The binder covered a long helical face of a DUF4337 domain-containing protein from Silvanigrellaceae. A stripe of isoleucines and leucine ran along this face, bordered by serines, lysines and acidic side chains. The binder, a 72-residue miniprotein, lay against it mainly through its first two helices. Every structure and every effect on binding described here was computed, and none was measured.

Target sequence: MEIIEDPTERIKENITHEAVHKSNEKNIMLYAITSAFYAILTATTGLLAGYYSNEAMIEQIKASDQWAYYQSKSIKMNIAESKLEILKSLKLKTDESTLHKVENYKLELASISSDAKEKESNSKLFLKKHVQFAKSVTLFQVAIGMTAFAILTRKRIFWYISMAFAFGGLYFFGLGLF

Starting binder sequence: SLEEKKMQRDAAVQAVRQAAQGGPSESEVKAEAMKNLDKLSKIEKDVDKDYEEIHKVNMAVIPDQLKHFGSQ

This is the structural model for those sequences.
């Protein structure tokens, strides 16, 4: 038994199929543009993460140099104190220049220690910024992955999930900036 | 090397204390003290040299970061 389709029904089916294909193409283009935007954010944020890692390392090297300077001055102060002890034990007149050196070393040691601690604090701050930008990069990369999954499954729910991750990425990006 | 300078300083002080305890001769104690004062002065100069070498190494690392980011 042969079933003859209504010509009007066949035209309706063709129009419906064309409308669905055009809607899917627009959605896939939206997801691809969104993914490209996330890739730009990932690249930019990745540069910031690397920058602050390097700044943290530089501040740590500067702090280490200040602690070596501190050790140098501490030994010289102990030498000056030892010279005073030897002169005193021989009942010889104490050199006022050496007494002033000891007092100056104490002031310098306090200043050097303060500078070293400041550089360590700066290093920790830059490392915290690095971590925030690294978290941001990771969330943007997950957002790209979700957008790719939205393209493959053709389900808009995954595109919304990608936006949630992108907002999370923007949150950590803002924490790194401010 | 700064650790070595600490040990050298301690040895110099101990030598003076031992001389003062074991020998009542004022001339011998004074001669030992002057010898050790000279040692302490030499150690002071060596400490300056040791820090300057450490400082040179630390400062040599810093310019590489500027070149790295300047080429990006």
């Amino acid at each position: 038994m042969e079933i003859i389709e209504d010509p009007t029904e066949r035209i309706k089916e063709n129009i419906t199929h064309e409308a669905v294909h055009k809607s899917n193409e627009k959605n896939i283009m939206l997801y691809a543009i969104t993914s490209a935007f996330y890739a730009i954010l990932t690249a930019t944020t990745g540069l910031l993460a690397g920058y602050y890692s390097n700044e943290a390392m530089i501040e740590q090297i500067k702090a280490s140099d200040q602690w070596a300077y501190y050790q140098s001055k501490s030994i010289k102060m102990n030498i000056a104190e030892s010279k005073l002890e030897i002169l005193k034990s021989l009942k010889l007149k104490t050199d006022e220049s050496t007494l002033h050196k000891v007092e100056n070393y104490k002031l310098e040691l306090a200043s050097i220690s303060s500078d070293a601690k400041e550089k360590e604090s700066n290093s920790k701050l830059f490392l915290k910024k690095h971590v925030q930008f690294a978290k941001s990069v990771t969330l943007f990369q997950v957002a790209i992955g979700m957008t790719a999954f939205a393209i493959l499954t053709r389900k808009r729910i995954f595109w919304y999930i990608s936006m949630a991750f992108a907002f999370g990425g923007l949150y950590f990006f803002g924490l790194g900036l401010f | 090397s700064l650790e070595e300078k600490k040990m050298q300083r301690d040895a110099a002080v101990q030598a003076v204390r031992q001389a003062a305890q074991g020998g009542p001769s004022e001339s011998e104690v004074k001669a030992e003290a002057m010898k050790n004062l000279d040692k302490l002065s030499k150690i002071e100069k060596d400490v300056d040299k040791d820090y300057e070498e450490i400082h040179k190494v630390n400062m040599a690392v810093i310019p590489d970061q500027l070149k790295h980011f300047g080429s990006q």

The starting design served as the first baseline. Round 1 made two mutations in the binder's second helix, E44->W and V47->Q. E44 had rested against target K76 and I79 and formed a salt bridge with K83, while V47 had touched target S72, I75 and K76. The result was a large predicted loss. The binder could no longer be placed reliably, so its new contacts were unknown. Removing an acid near lysines and making a packing residue polar could each have contributed.

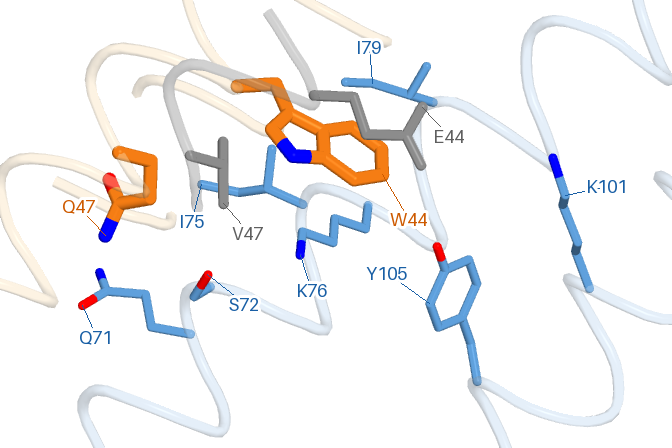
E44->W and V47->Q near target S72, I75, K76 and I79, with old side chains in gray, new ones in orange and target residues in blue. In every panel, a dashed line is a polar contact in that particular model; the text follows the consensus of the predictions, so the two can differ.

Round 2 combined I43->R and H55->R in the same helix. I43 had contacted target I79, and H55 had hydrogen-bonded to target D65. The pair came out behind in the prediction. R43 still reached I79 and R55 formed a salt bridge with D65, but packing was lost elsewhere, including against target I75 and I86. The salt bridge apparently did not make up for the other changes.

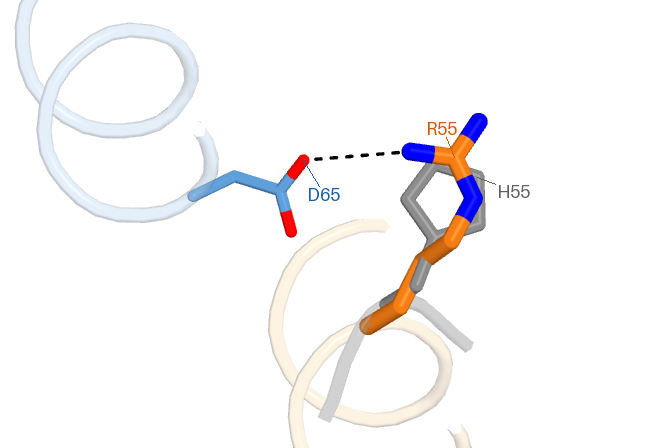
H55->R beside target D65.

Round 3 introduced L37->E and I54->K, also in the second helix. L37 had lain against target K83 and I86, and I54 against target A68. The modelled interaction got weaker. E37 only grazed K83, and K54 scarcely reached target D65 and A68. Both new charges had opposite charges nearby, yet neither formed a salt bridge, so hydrophobic packing was probably given up for little return.

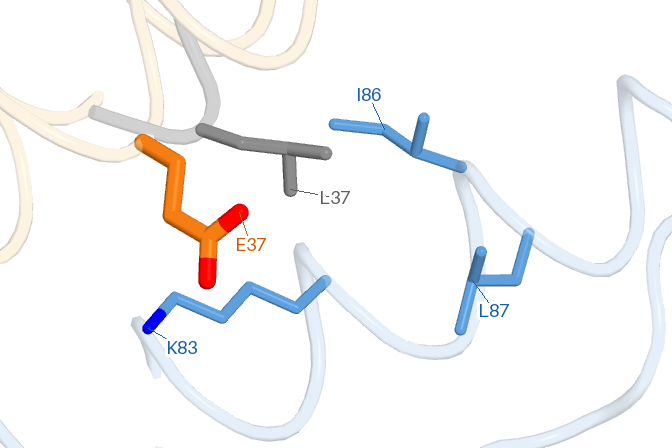
L37->E with target K83, I86 and L87.

In round 4, the single mutation L40->Q altered a second-helix leucine that had nestled among target I79, S82 and K83. It was disfavored by the calculation. Q40 hydrogen-bonded to S82 but lacked the leucine's packing, and binder R9 and S41 lost their hydrogen bonds to the target. The site seemed better served by a nonpolar side chain.

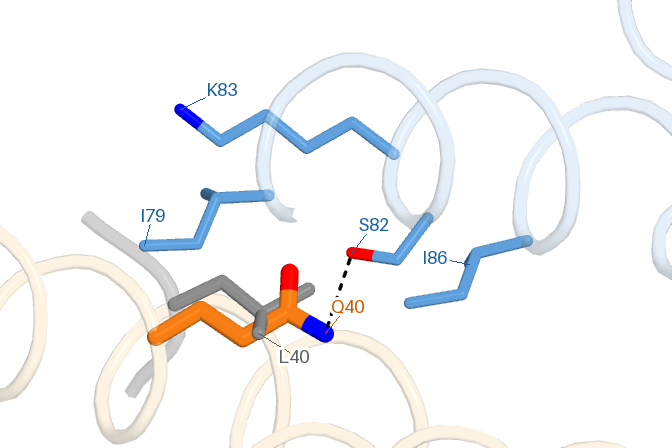
L40->Q among target I79, S82, K83 and I86.

Round 5 tested R9->Q in the first helix, where the arginine had hydrogen-bonded to target S82. The prediction was essentially unchanged, and the starting design remained the baseline. Q9 kept that bond and added contacts with target N78 and I79, while binder K6 and L40 each lost some packing. These changes may have cancelled out.

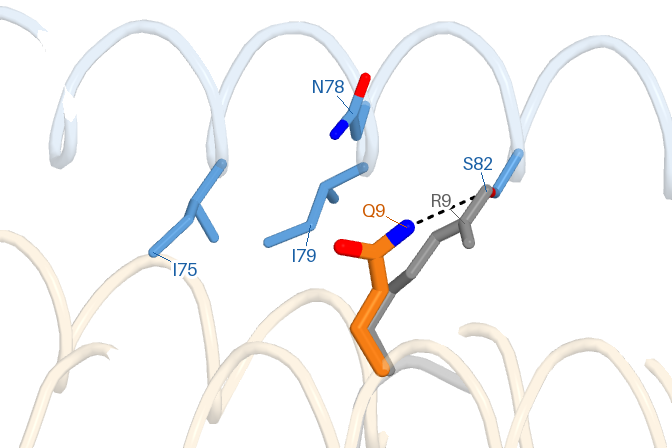
R9->Q near target N78, I79 and S82.

Round 6 shortened an acidic side chain with E44->D. The glutamate had touched target K76 and I79 while pairing with target K83. This variant came out ahead in the prediction and became the baseline. D44 kept both packing partners but moved its salt bridge to K76, and binder L2 gained contact with target S72. The shorter side chain plausibly held the same charge in a more suitable place.

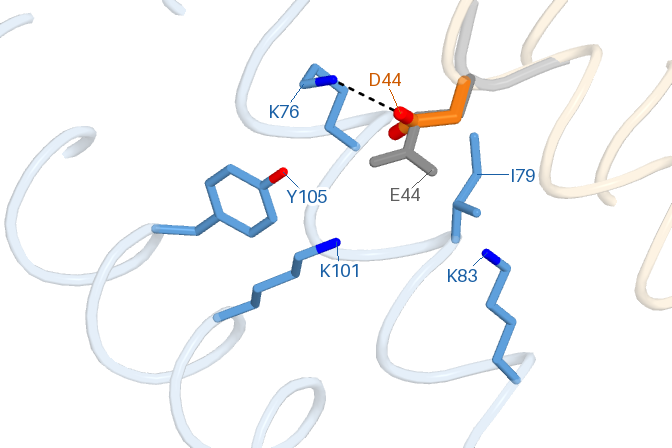
E44->D with target K76, I79 and K83.

Round 7 paired E3->N with V13->L in the first helix. E3 had made no lasting contact, and V13 had only brushed target S82 and E85. The calculation showed no real difference, so neither mutation was kept. N3 hydrogen-bonded to target Q71 and L13 settled against S82. The contacts did not explain why these additions brought no benefit.

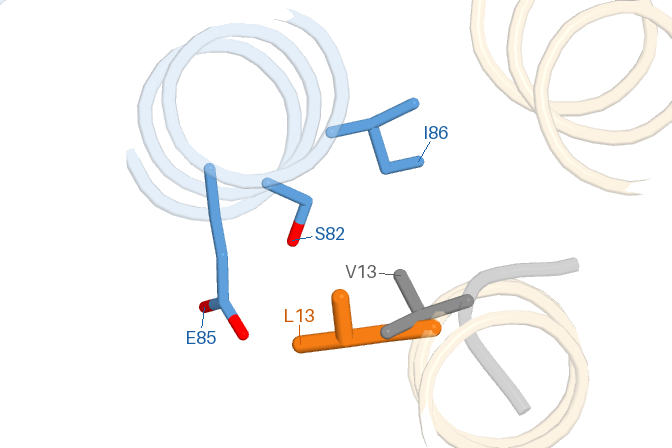
V13->L facing target S82, E85 and I86.

Round 8 made L40->D and I54->A. L40 had packed between target I79, S82 and K83, whereas I54 in this baseline only skimmed target D65 and A68. The design underperformed badly in silico. No dependable arrangement of the complex emerged. A carboxylate in the leucine's place would probably be costly to shield from water, consistent with the glutamine result, although the alanine's effect could not be separated out.

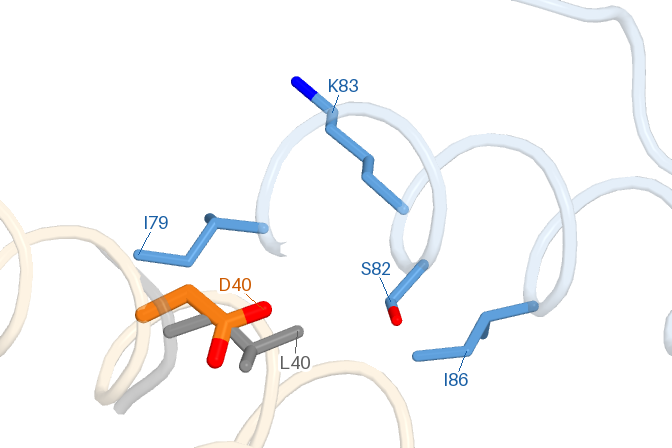
L40->D near target I79, S82, K83 and I86.

Round 9 enlarged a second-helix residue with A33->W, where the alanine had touched target L90. A predicted loss followed. W33 still contacted L90 but found no further partners, and target S82 lost both its hydrogen bond with binder R9 and its packing with binder L40. The bulky ring may have shifted how the helices sat on the target.

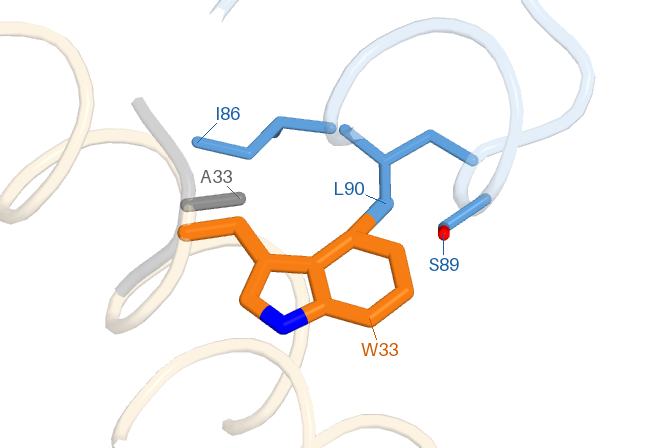
A33->W beside target I86, S89 and L90.

Round 10 combined K6->E with V13->L in the first helix. K6 had made only glancing contact with target I75, as had V13 with target S82 and E85. The modelled interaction got stronger, and both mutations joined D44 in the baseline. E6 lay against I75 and hydrogen-bonded to target N78, while L13 spanned target S82, E85 and I86. Since V13->L had made no difference alongside E3->N, the glutamate or its pairing with the leucine probably mattered, but neither was tested alone.

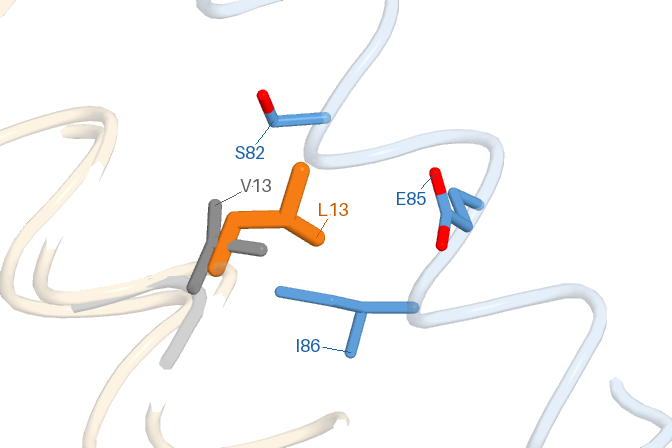
V13->L with target S82, E85 and I86.

Round 11 brought together R17->M and L40->K. R17, in the first helix, had formed a salt bridge with target E85, and L40 had sat against target I79, S82 and K83. The variant fell far behind in the prediction. M17 made no stable contact. K40 hydrogen-bonded to S82 and touched target K83 and I86 but left I79, and binder L2 lost its packing. The missing salt bridge and a positive charge beside K83 were both plausible causes.

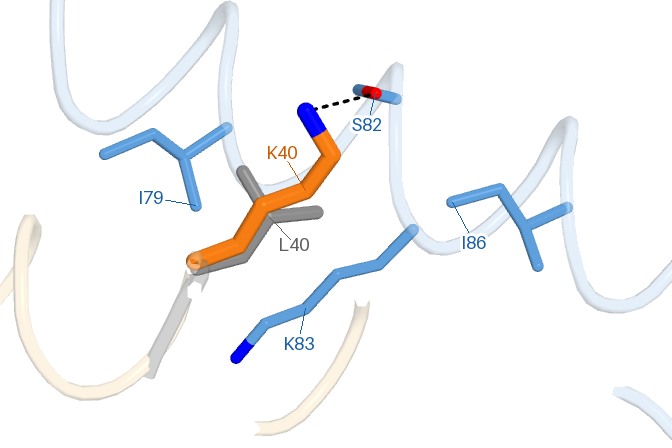
L40->K among target I79, S82, K83 and I86.

Round 12 introduced A20->I in the first helix and S41->D in the second. A20 had lacked a steady partner, and S41 had hydrogen-bonded to target K83. The calculation favored the pair, and both entered the baseline. I20 only brushed target S89, whereas D41 formed a salt bridge with K83, the lysine that binder position 44 had released in round 6. That charge pairing seemed the likelier explanation, though the mutations were not separated.

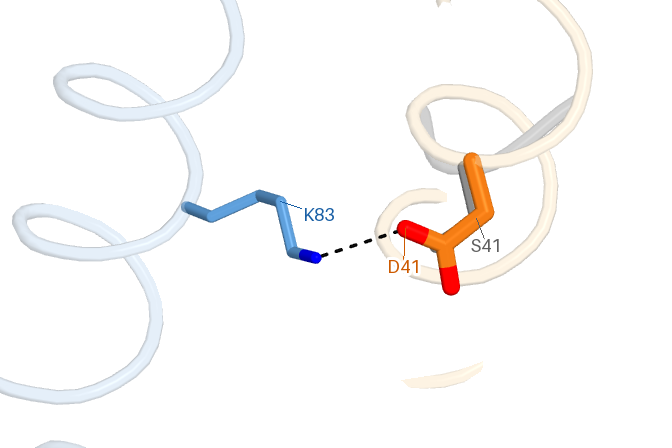
S41->D beside target K83.

Round 13 tested D44->M alone. The aspartate had contacted target K76 and I79 and formed a salt bridge with the lysine. The modelled interaction became much weaker. M44 touched the same residues but could not pair with the charge, and binder E6 and R9 lost their hydrogen bonds to the target. Together with the earlier variants at this position, this suggested that packing could not substitute for an acid.

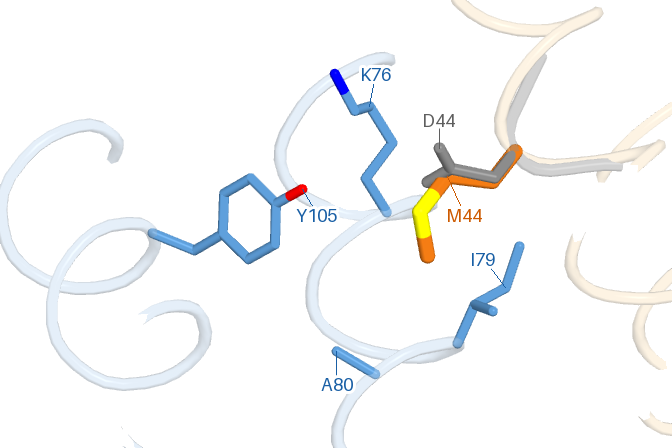
D44->M near target K76, I79 and A80.

Round 14 placed aromatic rings toward both ends of the second helix with A33->F and V61->Y. A33 had contacted target L90, and V61 had scarcely reached target I61. The calculation strongly disfavored the design. F33 spread across target I86, L87, L90 and L92, while Y61 stayed marginal, and the hydrogen bonds from binder E6 and R9 disappeared. As with tryptophan, bulk at position 33 may have disturbed the wider fit, although the tyrosine could also have contributed.

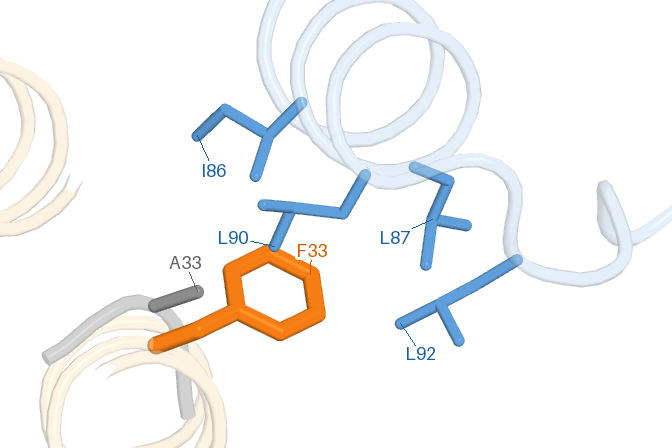
A33->F with target I86, L87, L90 and L92.

Round 15 made V16->W in the first helix and L66->F in the third. V16 had rested on target I86, and L66 on target I58. The pair underperformed in silico. Both kept their partners, with W16 adding target S89 and F66 adding target N54, but binder L13 lost contact with target E85 and I86. The tryptophan, one helical turn from L13, may have crowded it, though this effect was not isolated.

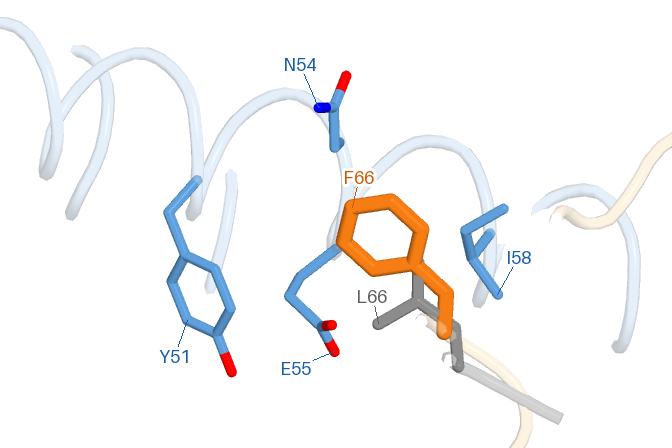
L66->F near target Y51, N54, E55 and I58.

The best design overall was the baseline established in round 12, carrying K6->E, V13->L, A20->I, S41->D and E44->D. It came out far ahead of the starting binder in the prediction, and its interface was modelled with confidence.

Final binder sequence: SLEEKEMQRDAALQAVRQAIQGGPSESEVKAEAMKNLDKLDKIDKDVDKDYEEIHKVNMAVIPDQLKHFGSQ

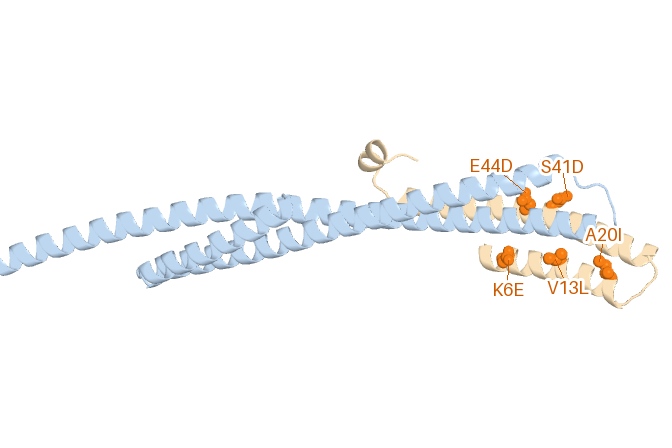
The whole final complex, with the target in pale blue, the binder in pale orange and side chains that differ from the start as orange spheres.

Against this target, the predictions favored a binder with moderately sized aliphatic side chains along the hydrophobic stripe. Binder L2, L13, V16, L37, L40, I43 and V47 covered target I75, I79 and I86, with the clearest evidence for leucine at position 40, while a small A33 met target L90. Beside the stripe, they favored acids facing the lysines: binder D41 paired with target K83, and binder D44 and D48 with target K76. Binder E6, R9 and R17 supplied polar partners for target N78, S82 and E85, and glutamine served about equally well at position 9. Farther along, binder Y51, H55 and N58 hydrogen-bonded to target D65, although their individual importance was not established.

The calculation disfavored designs that put a polar or charged residue at binder position 40, removed the acid at position 44, or traded packing residues for charges. Designs with new aromatic rings, particularly at position 33, also fell behind in the prediction, even when those rings touched more of the target.